Mutating an antibody Fv against Hfq

The target is the bacterial RNA-binding protein Hfq: MNNKGHLLQDPFLNALRKEHVPVSIYLVNGIKLQGNIYSFDQYVVLLKNTVTQMVYKHAISTIVPSRPMTLNLQNPDMERDEV

The starting Fv, numbered sequentially along each chain, is: VH: DVQLQESGPSLVKPSQTLSLTCSVTGDSIADDYWSWIRKFPGNRLEYMGYVDDEGDPDYNPSLKSRISITRDTSKNQYYLDLNSVTTEDTATYYCANLIHGYWGQGTLVTVSA VL: DIVLTQSPATLSVTPGNSVSLSCRASQSIGELLHWYQQKSHESPRLLIKFAKLLVSGIPSRFSGSGSGTDFTLSINSVETEDFGMYFCQQLYQTPWTFGGGTKLEIK

A model of the two together, with the target as the first chain:
Amino acid sequence: MNNKGHLLQDPFLNALRKEHVPVSIYLVNGIKLQGNIYSFDQYVVLLKNTVTQMVYKHAISTIVPSRPMTLNLQNPDMERDEV
Amino acid sequence: DVQLQESGPSLVKPSQTLSLTCSVTGDSIADDYWSWIRKFPGNRLEYMGYVDDEGDPDYNPSLKSRISITRDTSKNQYYLDLNSVTTEDTATYYCANLIHGYWGQGTLVTVSA
Amino acid sequence: DIVLTQSPATLSVTPGNSVSLSCRASQSIGELLHWYQQKSHESPRLLIKFAKLLVSGIPSRFSGSGSGTDFTLSINSVETEDFGMYFCQQLYQTPWTFGGGTKLEIK
């Protein structure tokens, strides 16, 4: 059974992280950050280049991948079936 | 809930290799960062290294000539090998995910003749 | 390596009073700092993530503040179960490092 608690943002972030897709993150104040998504939780995204940068999710305006992405919401976890 | 459990010997002789296993339940290790940490007598904590989501390690430079961290995603386990141990390697060893703050219970390893 | 310096080394407090524990980084680490509690014979317990975010299930008497190089863990109205060691940990750059700890003793 697919987990109905996944937010659209979380599957998108997870795909970018797993595929190591470079991104541009535009903040609501107009600042642009670039790098790879290293990790995230419900509040923050960690962006890595030579060092780690932390960005609050609420401060993000737009996340632009360096290449096109297709989300696969039907296969969010590998072999952990939920009952 | 993610749970981590260390296993391995509690006593190792000097010059031998210390080998520990971390068994992870509640999540797959394939897509995250998994670390080994040790706590010396006197409460000093030392990051030893991690294995990343691609199976590549990062090692503390203080240990780089002696340490190996590997994983087996089919068993959902990752491993520590520390070569050429001395009594100064006596510590409690933890497996952990330091990004999210998940820790095993720890295992005391004593290096003694 | 980024050095985290915790002070004081030991803090004795009467239950009900408030305390602040300091962690200072040798260079700016932004907000990439975790705070842990470790009681005797237990694993570290994450209290505060990313300098300021209280972890679910941790009592609200715990709070964190700071950014850059100076960080504070605050405990309002200390309770007897708060006795133990407190560590900070940086996530800015490997090798990840820990502070030397502050021992909180109940007076």
């Amino acid at each position: 059974m697919n987990n109905k608690g996944h937010l659209l943002q979380d599957p998108f972030l997870n795909a970018l992280r797993k595929e190591h897709v470079p991104v541009s993150i535009y903040l609501v104040n107009g600042i642009k950050l670039q790098g790879n998504i290293y990790s995230f939780d419900q509040y923050v995204v960690l962006l890595k280049n030579t060092v780690t940068q932390m960005v609050y999710k609420h401060a993000i305006s737009t996340i632009v991948p360096s290449r096109p992405m297709t989300l696969n919401l039907q296969n969010p976890d590998m072999e952990r079936d939920e009952v | 809930d993610v749970q981590l459990q260390e296993s391995g010997p509690s006593l190792v002789k000097p010059s031998q290799t210390l080998s520990l296993t971390c068994s992870v339940t509640g999540d797959s290790i394939a897509d995250d960062y998994w670390s080994w940490i040790r706590k010396f007598p006197g409460n000093r904590l030392e990051y030893m290294g991690y294995v990343d989501d691609e199976g590549d390690p990062d090692y503390n430079p203080s240990l780089k000539s002696r340490i190996s961290i590997t994983r087996d995603t089919s068993k959902n386990q990752y491993y520590l090998d520390l070569n050429s141990v001395t009594t100064e390697d006596t510590a409690t060893y933890y497996c952990a995910n330091l990004i999210h703050g998940y820790w095993g219970q720890g295992t005391l390893v004593t290096v003694s003749a | 390596d980024i050095v985290l310096t915790q002070s004081p080394a030991t803090l004795s407090v009467t239950p009900g009073n408030s305390v602040s524990l300091s962690c200072r980084a040798s260079q700016s680490i932004g907000e990439l700092l975790h705070w842990y509690q470790q009681k005797s014979h237990e694993s570290p317990r994450l209290l505060i993530k990313f300098a300021k975010l209280l972890v679910s299930g941790i009592p609200s008497r715990f709070s964190g503040s700071g950014s850059g190089t100076d960080f504070t863990l605050s405990i309002n109205s200390v309770e007897t179960e708060d006795f133990g060691m407190y560590f900070c940990q940086q996530l800015y750059q490997t090798p990840w490092t820990f502070g030397g700890g502050t021992k909180l003793e109940i007076k």

All structures and outcomes here are computed rather than measured, with each effect judged by comparing predicted interfaces.

Problem. Does the variant with heavy D31Y, I99P and H100R retain less predicted affinity than the starting design?

Solution. Yes, it retains less. Originally, heavy Asp31 forms a salt bridge with target Lys18, heavy Ile99 rests against target Tyr38, and heavy His100 hydrogen-bonds to target Ser39. The variant cannot be placed reliably, and no single mutation can be blamed.

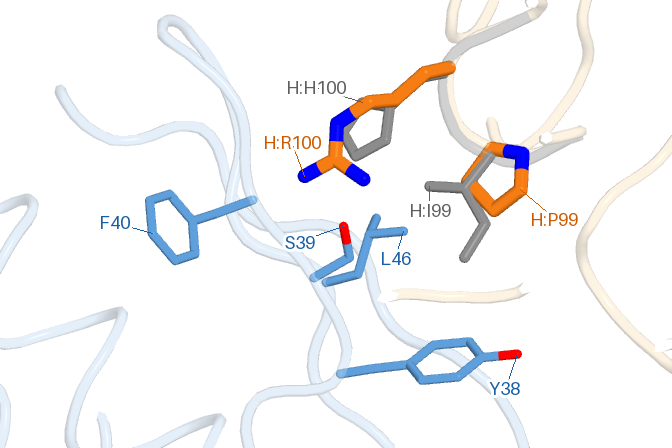
Heavy H100R and I99P are overlaid on the earlier pose, with old side chains gray, new ones orange, and target Tyr38, Ser39, Phe40 and Leu46 blue. Each close-up shows one of several predicted models, with close polar atoms joined by dashes; the text goes by what most predictions agree on, which may be fewer bonds.

Problem. Which direction does predicted binding move with heavy D31I?

Solution. Downward. Besides pairing with target Lys18, heavy Asp31 makes a backbone hydrogen bond to target Arg17. The variant's pose is uncertain, so the cause is too, but isoleucine, which branches close to the backbone, may sit poorly against this helix.

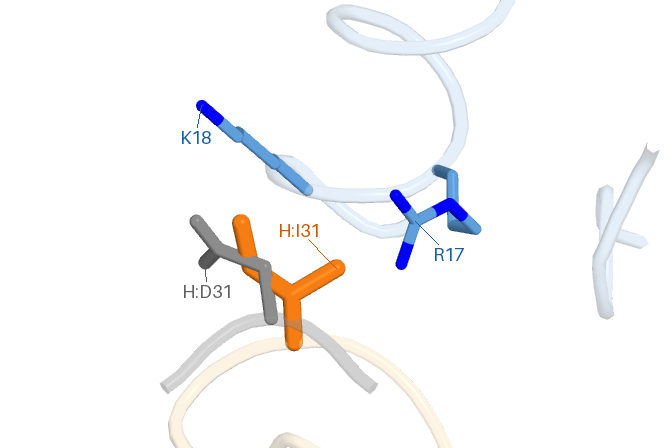
Heavy D31I is shown with target Arg17 and Lys18.

Problem. Is light F50V predicted to make this Fv a better binder?

Solution. No, a worse one. Light Phe50 covers a hydrophobic patch formed by Val44, Leu46 and Met54 on the target's strands. No dependable pose emerges with valine, which is also nonpolar but probably too small to span the patch.

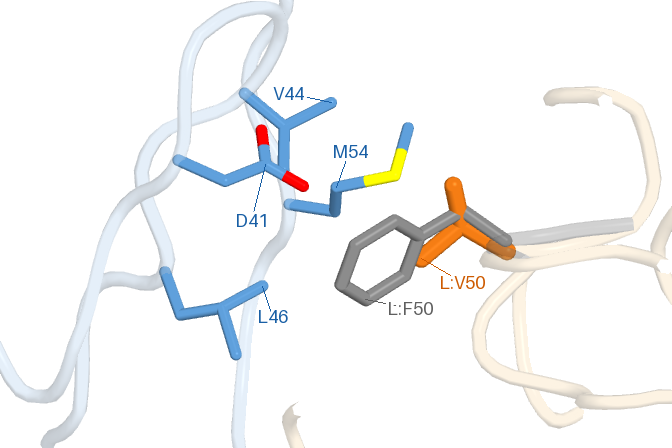
Light F50V is overlaid on the earlier pose beside target Val44, Leu46 and Met54.

Problem. Does the variant with light L54D, Y92L and W96Y retain less modelled affinity than the starting design?

Solution. No, it holds more, and it becomes the current lead. Light Tyr96 hydrogen-bonds to target Tyr38, which tryptophan only grazes. Light Leu92 keeps the contact with target Val51 and the backbone pairing with target Thr52, and adds further hydrogen bonding there. Light Asp54 brushes target Tyr43, whereas leucine has no steady partner.

Elsewhere, heavy Ile99 reaches target Leu46 and light Lys49 bonds to target Gln42, while heavy Glu54 loses its hydrogen bond to target His20. The new polar contacts plausibly help, but the credit belongs to the mutations as a group.

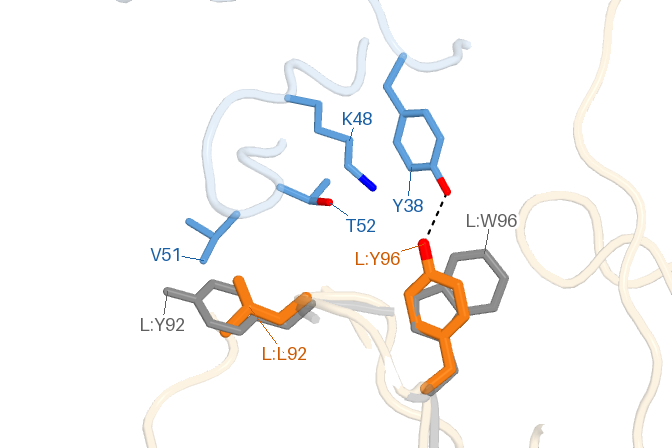
Light Y92L and W96Y are shown with target Tyr38, Lys48, Val51 and Thr52.

Problem. Which way does computed binding move with light F50E?

Solution. Sharply downward. The ring that lies over target Val44, Leu46 and Met54 gives way to a carboxylate, and the variant has no trustworthy pose. The cost of burying a charge against nonpolar side chains is a likely reason.

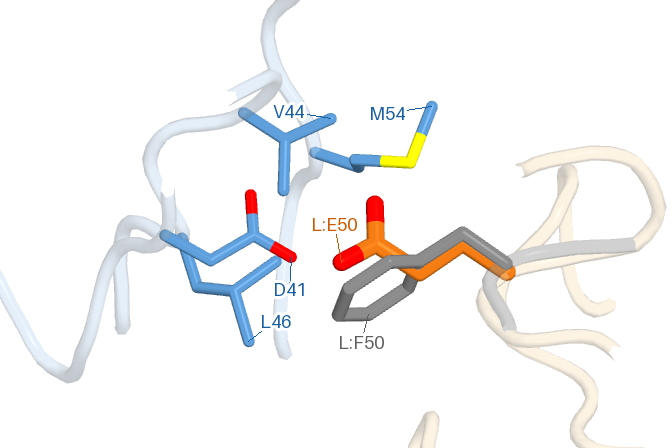
Light F50E is overlaid on the earlier pose beside target Asp41, Val44, Leu46 and Met54.

Problem. Do heavy L98D, light L32I and light D54E make a better predicted binder?

Solution. Yes, they do, and all are carried into the current lead. Light Glu54 lies against target Tyr43 and hydrogen-bonds to it, presumably because it reaches farther than aspartate. Light Ile32 keeps leucine's contacts with target Thr52 and Met54, and heavy position 98 has no steady contact before or after. Heavy Tyr33 also gains packing against target Lys48, and light Leu91 a backbone hydrogen bond to target Thr52. Each mutation's share remains unknown.

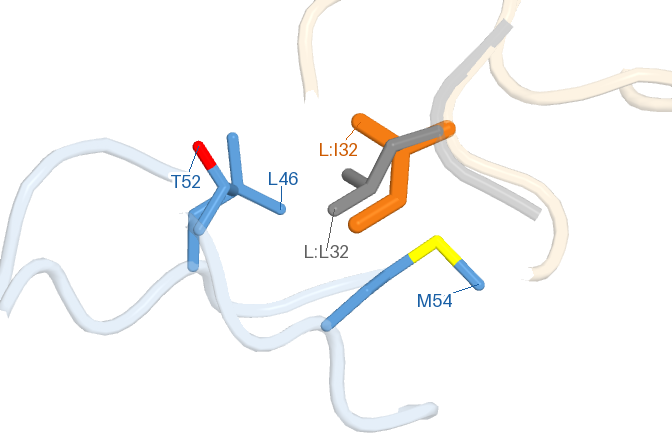
Light L32I is shown with target Leu46, Thr52 and Met54.

Problem. Does the heavy I99F variant retain less predicted affinity than the current lead?

Solution. Yes, far less. Heavy Ile99 fits against target Tyr38, Ser39 and Leu46. Phenylalanine leaves target Tyr38 and spreads onto Phe40, Asp41 and Val44. Meanwhile heavy His100 loses its bond to target Ser39, and light Lys49 loses its hold on target Gln42 and Tyr43. The larger ring touches more of Hfq, but apparently displaces its neighbors in doing so.

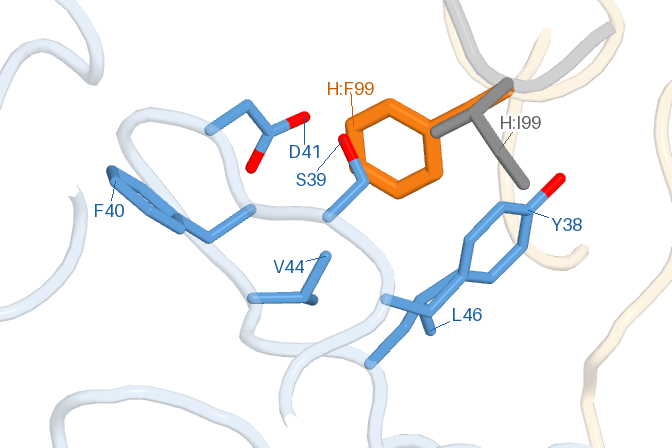
Heavy I99F is shown with target Tyr38, Ser39, Phe40, Asp41, Val44 and Leu46.

Problem. Where does modelled binding go with heavy Y33M, light I32F and light L91Y?

Solution. Steeply downward. In the current lead, heavy Tyr33 leans on target Tyr38 and Lys48, light Ile32 meets target Thr52 and Met54, and light Leu91 has a backbone bond to that same threonine. New aromatic rings might crowd this area, but without a credible pose the contacts cannot settle the cause.

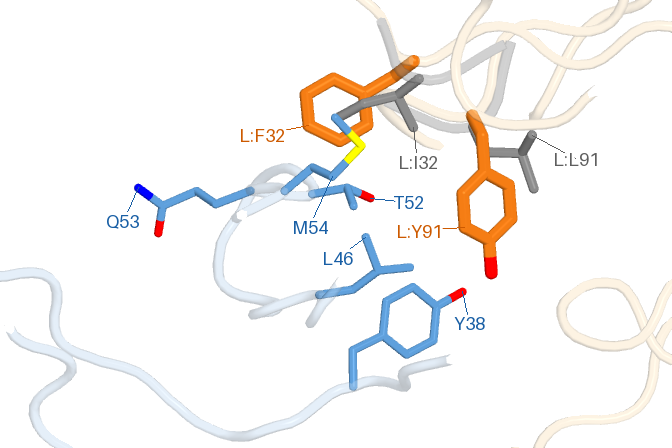
Light I32F and L91Y are overlaid on the earlier pose near target Tyr38, Leu46, Thr52 and Met54.

Problem. Is heavy E54T expected to make a better binder?

Solution. No, it is about the same, and the current lead stays. Glutamate and threonine both rest against target His20, which suggests that neither the charge nor the length of heavy Glu54 matters much here.

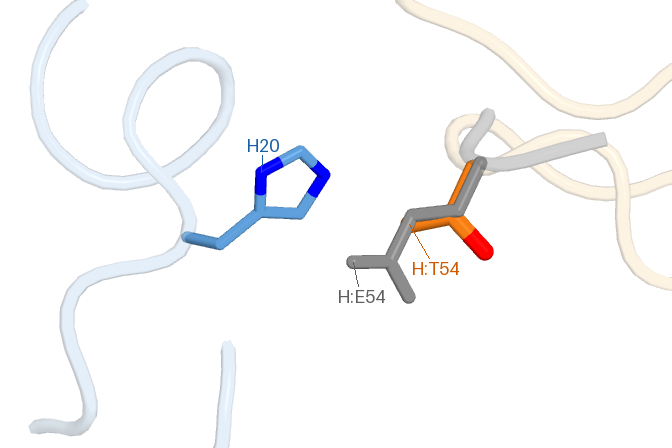
Heavy E54T is shown with target His20.

Problem. Does the heavy D31Y variant retain less computed affinity than the current lead?

Solution. No, it holds more, and it takes over as the current lead. Heavy Tyr31 gives up the salt bridge with target Lys18 but still lies against that residue and keeps the backbone bond to target Arg17. A flat ring may suit the lysine's hydrocarbon stem better than aspartate or isoleucine does. This mutation also appears in the losing first variant, which casts suspicion on its companions there, although the background has since changed.

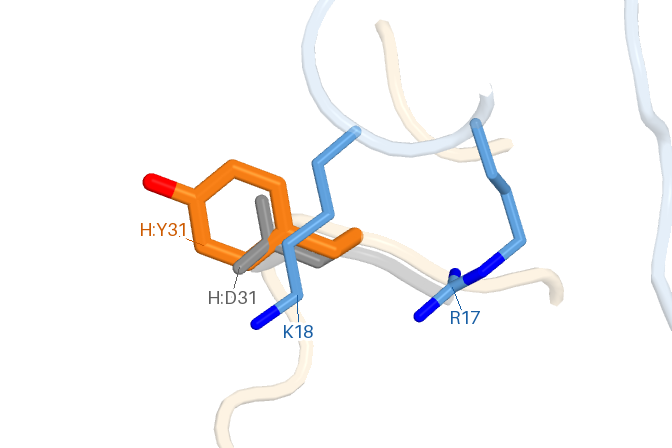
Heavy D31Y is shown with target Arg17 and Lys18.

Problem. Do heavy Y50F, heavy E54I and light L91I make a better binder in the prediction?

Solution. No, a far worse one. Heavy position 50 loses a faint touch on target Lys48, and light Gln93 comes away from target Val51. Yet heavy Ile54 still meets target His20, and light Ile91 keeps the backbone bond to target Thr52. These modest changes do not explain so large a drop.

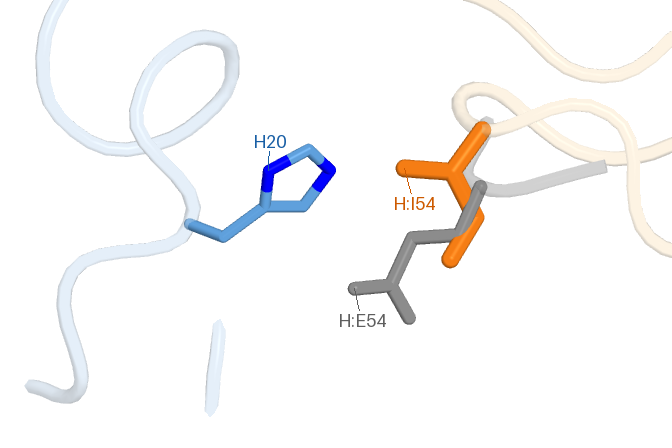
Heavy E54I is shown with target His20.

Problem. Does the variant with heavy D32E, light E54L and light Y96W retain less predicted affinity than the current lead?

Solution. Yes, much less. Heavy Glu32 gains a salt bridge with target Arg17, which aspartate hardly reaches. However, the light mutations restore starting residues and give up the hydrogen bonds to target Tyr43 and Tyr38. Light Lys49 also parts from target Gln42 and Tyr43, and light Leu91 loses its bond to target Thr52. The new salt bridge seems unable to pay for this lost network.

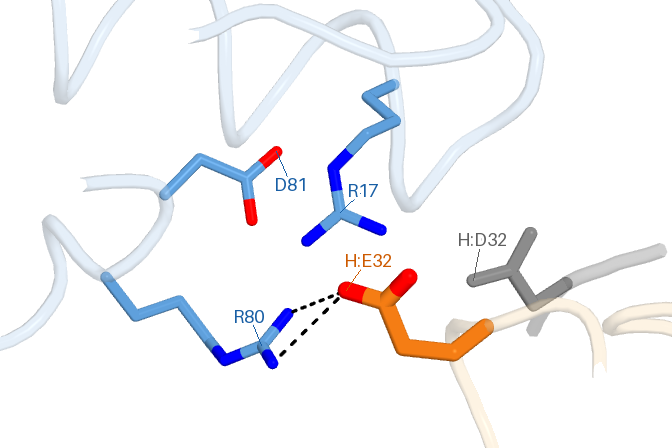
Heavy D32E is shown with target Arg17, Arg80 and Asp81.

Problem. Which direction does predicted binding take with heavy Y31F, D53E and I99L?

Solution. Far downward. In the current lead, heavy Tyr31 engages target Arg17 and Lys18, heavy Asp53 hydrogen-bonds to target His20, and heavy Ile99 sits on target Tyr38, Ser39 and Leu46. Each mutation looks conservative, yet together they leave no reliable pose from which to identify the damaging change.

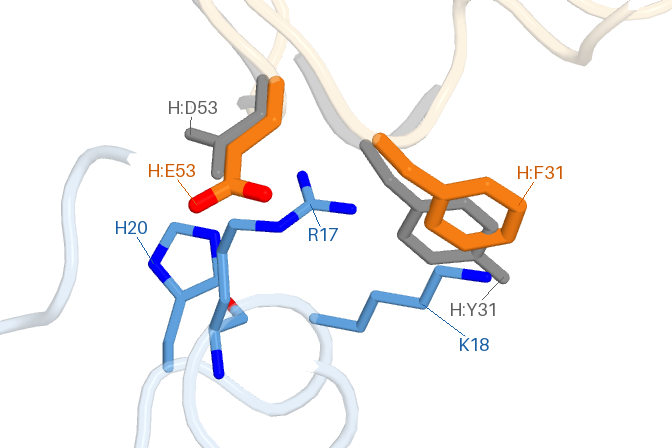
Heavy Y31F and D53E are overlaid on the earlier pose beside target Arg17, Lys18 and His20.

Problem. Does heavy D53N make a better modelled binder?

Solution. No, a much worse one. Like aspartate, asparagine touches and hydrogen-bonds to target His20, and it even adds a backbone bond, while light Gln93 loses contact with target Val51. The contacts do not account for the size of the loss. Perhaps the negative charge matters beside the histidine.

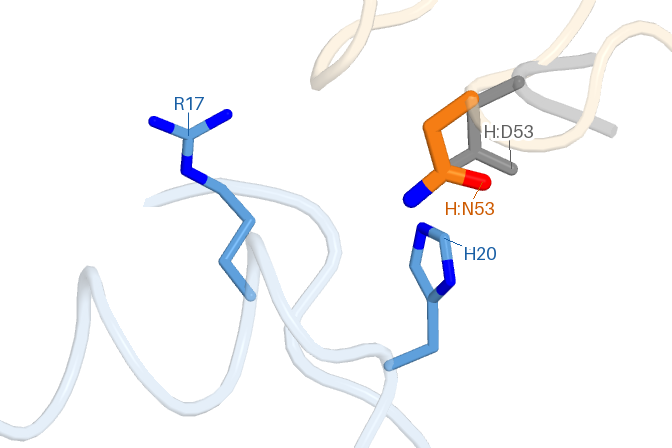
Heavy D53N is shown with target Arg17 and His20.

Problem. Is the light I32P variant expected to retain less affinity than the current lead?

Solution. Yes, far less. Light Ile32 nestles against target Thr52 and Met54, as leucine does in the starting design. With proline the placement becomes uncertain. Its ring restricts the backbone and removes an amide hydrogen, which may distort CDR-L1.

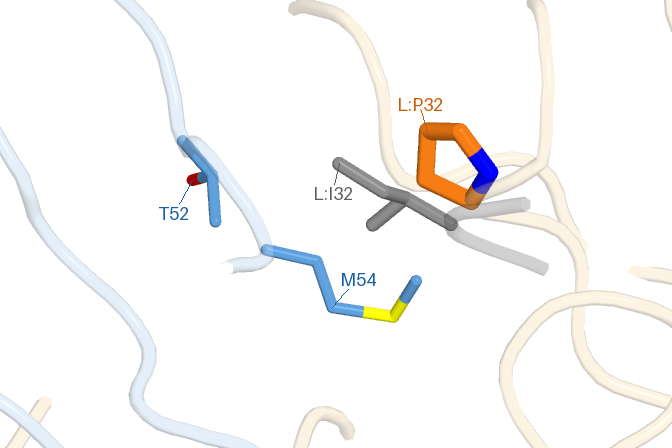
Light I32P is shown with target Thr52 and Met54.

Problem. Which way does computed binding shift with heavy Y33V, heavy I99W and light L92Y?

Solution. Strongly downward. The mutations replace heavy residues that both touch target Tyr38, along with the light residue beside target Val51 and Thr52, and no convincing pose results. Tryptophan may be too bulky at heavy position 99, as phenylalanine appears to be, but its effect is not isolated.

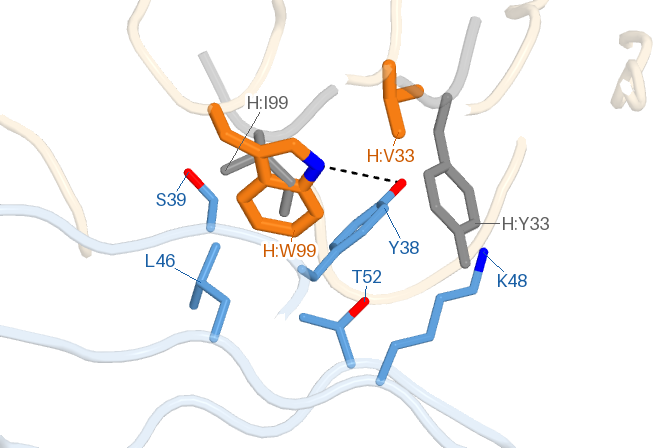
Heavy I99W and Y33V are shown with target Tyr38, Ser39, Leu46, Lys48 and Thr52.

Problem. Are heavy I99M, light K52M and light L92I predicted to improve the binder?

Solution. No, they make it far worse. Heavy Met99 keeps isoleucine's partners, and light position 52 only skims target Tyr56 either way. Light Ile92, however, loses the packing on target Val51 and the backbone bonds to target Thr52, and light Leu91 and Gln93 let go of the same stretch. Branching near the backbone may upset the pairing that leucine and tyrosine both allow, though the other mutations could contribute.

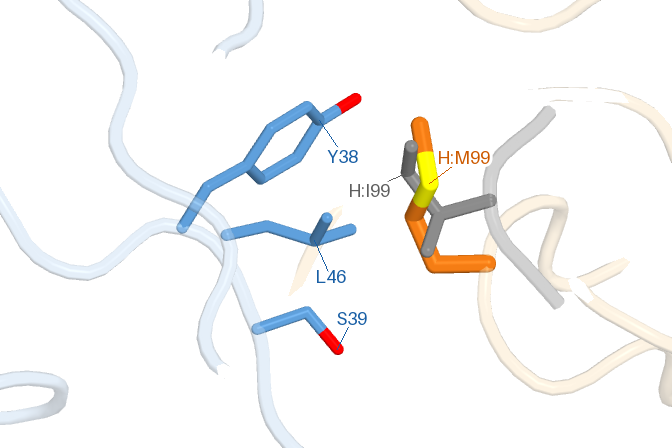
Heavy I99M is shown with target Tyr38, Ser39 and Leu46.

Problem. Does the light F50Y variant retain less modelled affinity than the current lead?

Solution. Yes, much less. Tyrosine adds only a hydroxyl to the ring covering target Val44, Leu46 and Met54, yet the variant cannot be positioned with confidence. The patch probably offers neither room nor a partner for that polar group.

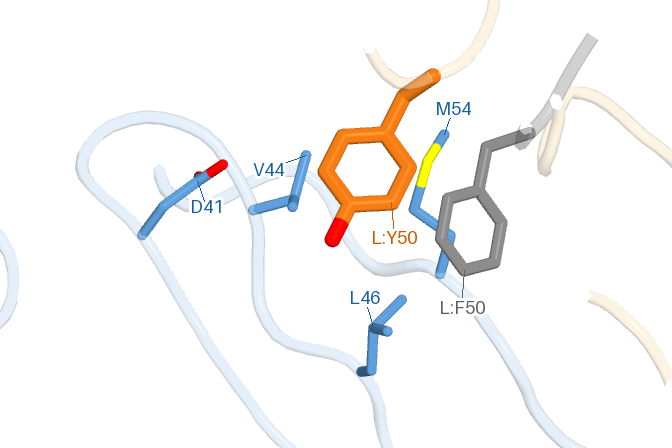
Light F50Y is shown with target Asp41, Val44, Leu46 and Met54.

The best design overall is the lead established by heavy D31Y: VH: DVQLQESGPSLVKPSQTLSLTCSVTGDSIAYDYWSWIRKFPGNRLEYMGYVDDEGDPDYNPSLKSRISITRDTSKNQYYLDLNSVTTEDTATYYCANDIHGYWGQGTLVTVSA VL: DIVLTQSPATLSVTPGNSVSLSCRASQSIGEILHWYQQKSHESPRLLIKFAKLEVSGIPSRFSGSGSGTDFTLSINSVETEDFGMYFCQQLLQTPYTFGGGTKLEIK

It carries heavy D31Y and L98D together with light L32I, L54E, Y92L and W96Y. Its predicted binding is far better than that of the starting design, and its interface is modelled with moderate confidence.

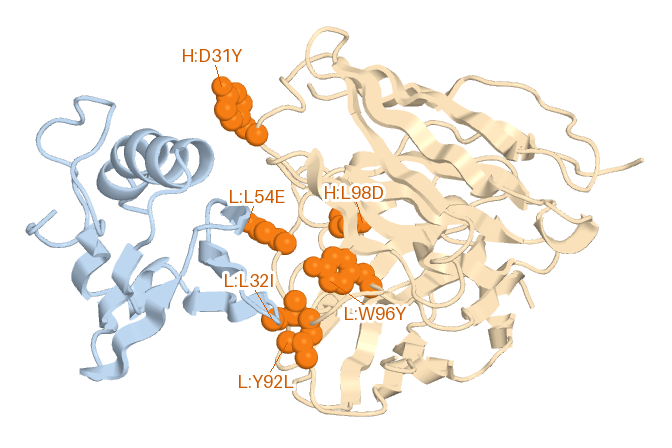
The final complex is shown with Hfq pale blue, the Fv pale orange, and side chains that differ from the start as orange spheres.

The predictions favor closely fitted nonpolar side chains over the target's strands: phenylalanine at light 50 on target Val44, Leu46 and Met54, isoleucine at heavy 99 on target Tyr38, Ser39 and Leu46, and isoleucine or leucine at light 32 on target Thr52 and Met54. Leucines at light 91 and 92 accompany the favored backbone bonding to target Thr52.

Around that core, they favor polar partners: light Tyr96 for target Tyr38, light Glu54 for target Tyr43, light Lys49 for target Asp41 and Gln42, and heavy His100 for target Ser39, with heavy Tyr33 packing alongside, although none of these is tested alone. Single mutations support tyrosine at heavy 31 against target Lys18 and aspartate at heavy 53 beside target His20, while heavy 54 tolerates threonine.

They disfavor a small, charged or hydroxyl-bearing residue at light 50, an aromatic ring at heavy 99, proline at light 32, isoleucine at heavy 31 and asparagine at heavy 53. They also disfavor variants that gain a new contact while breaking the surrounding hydrogen-bond network.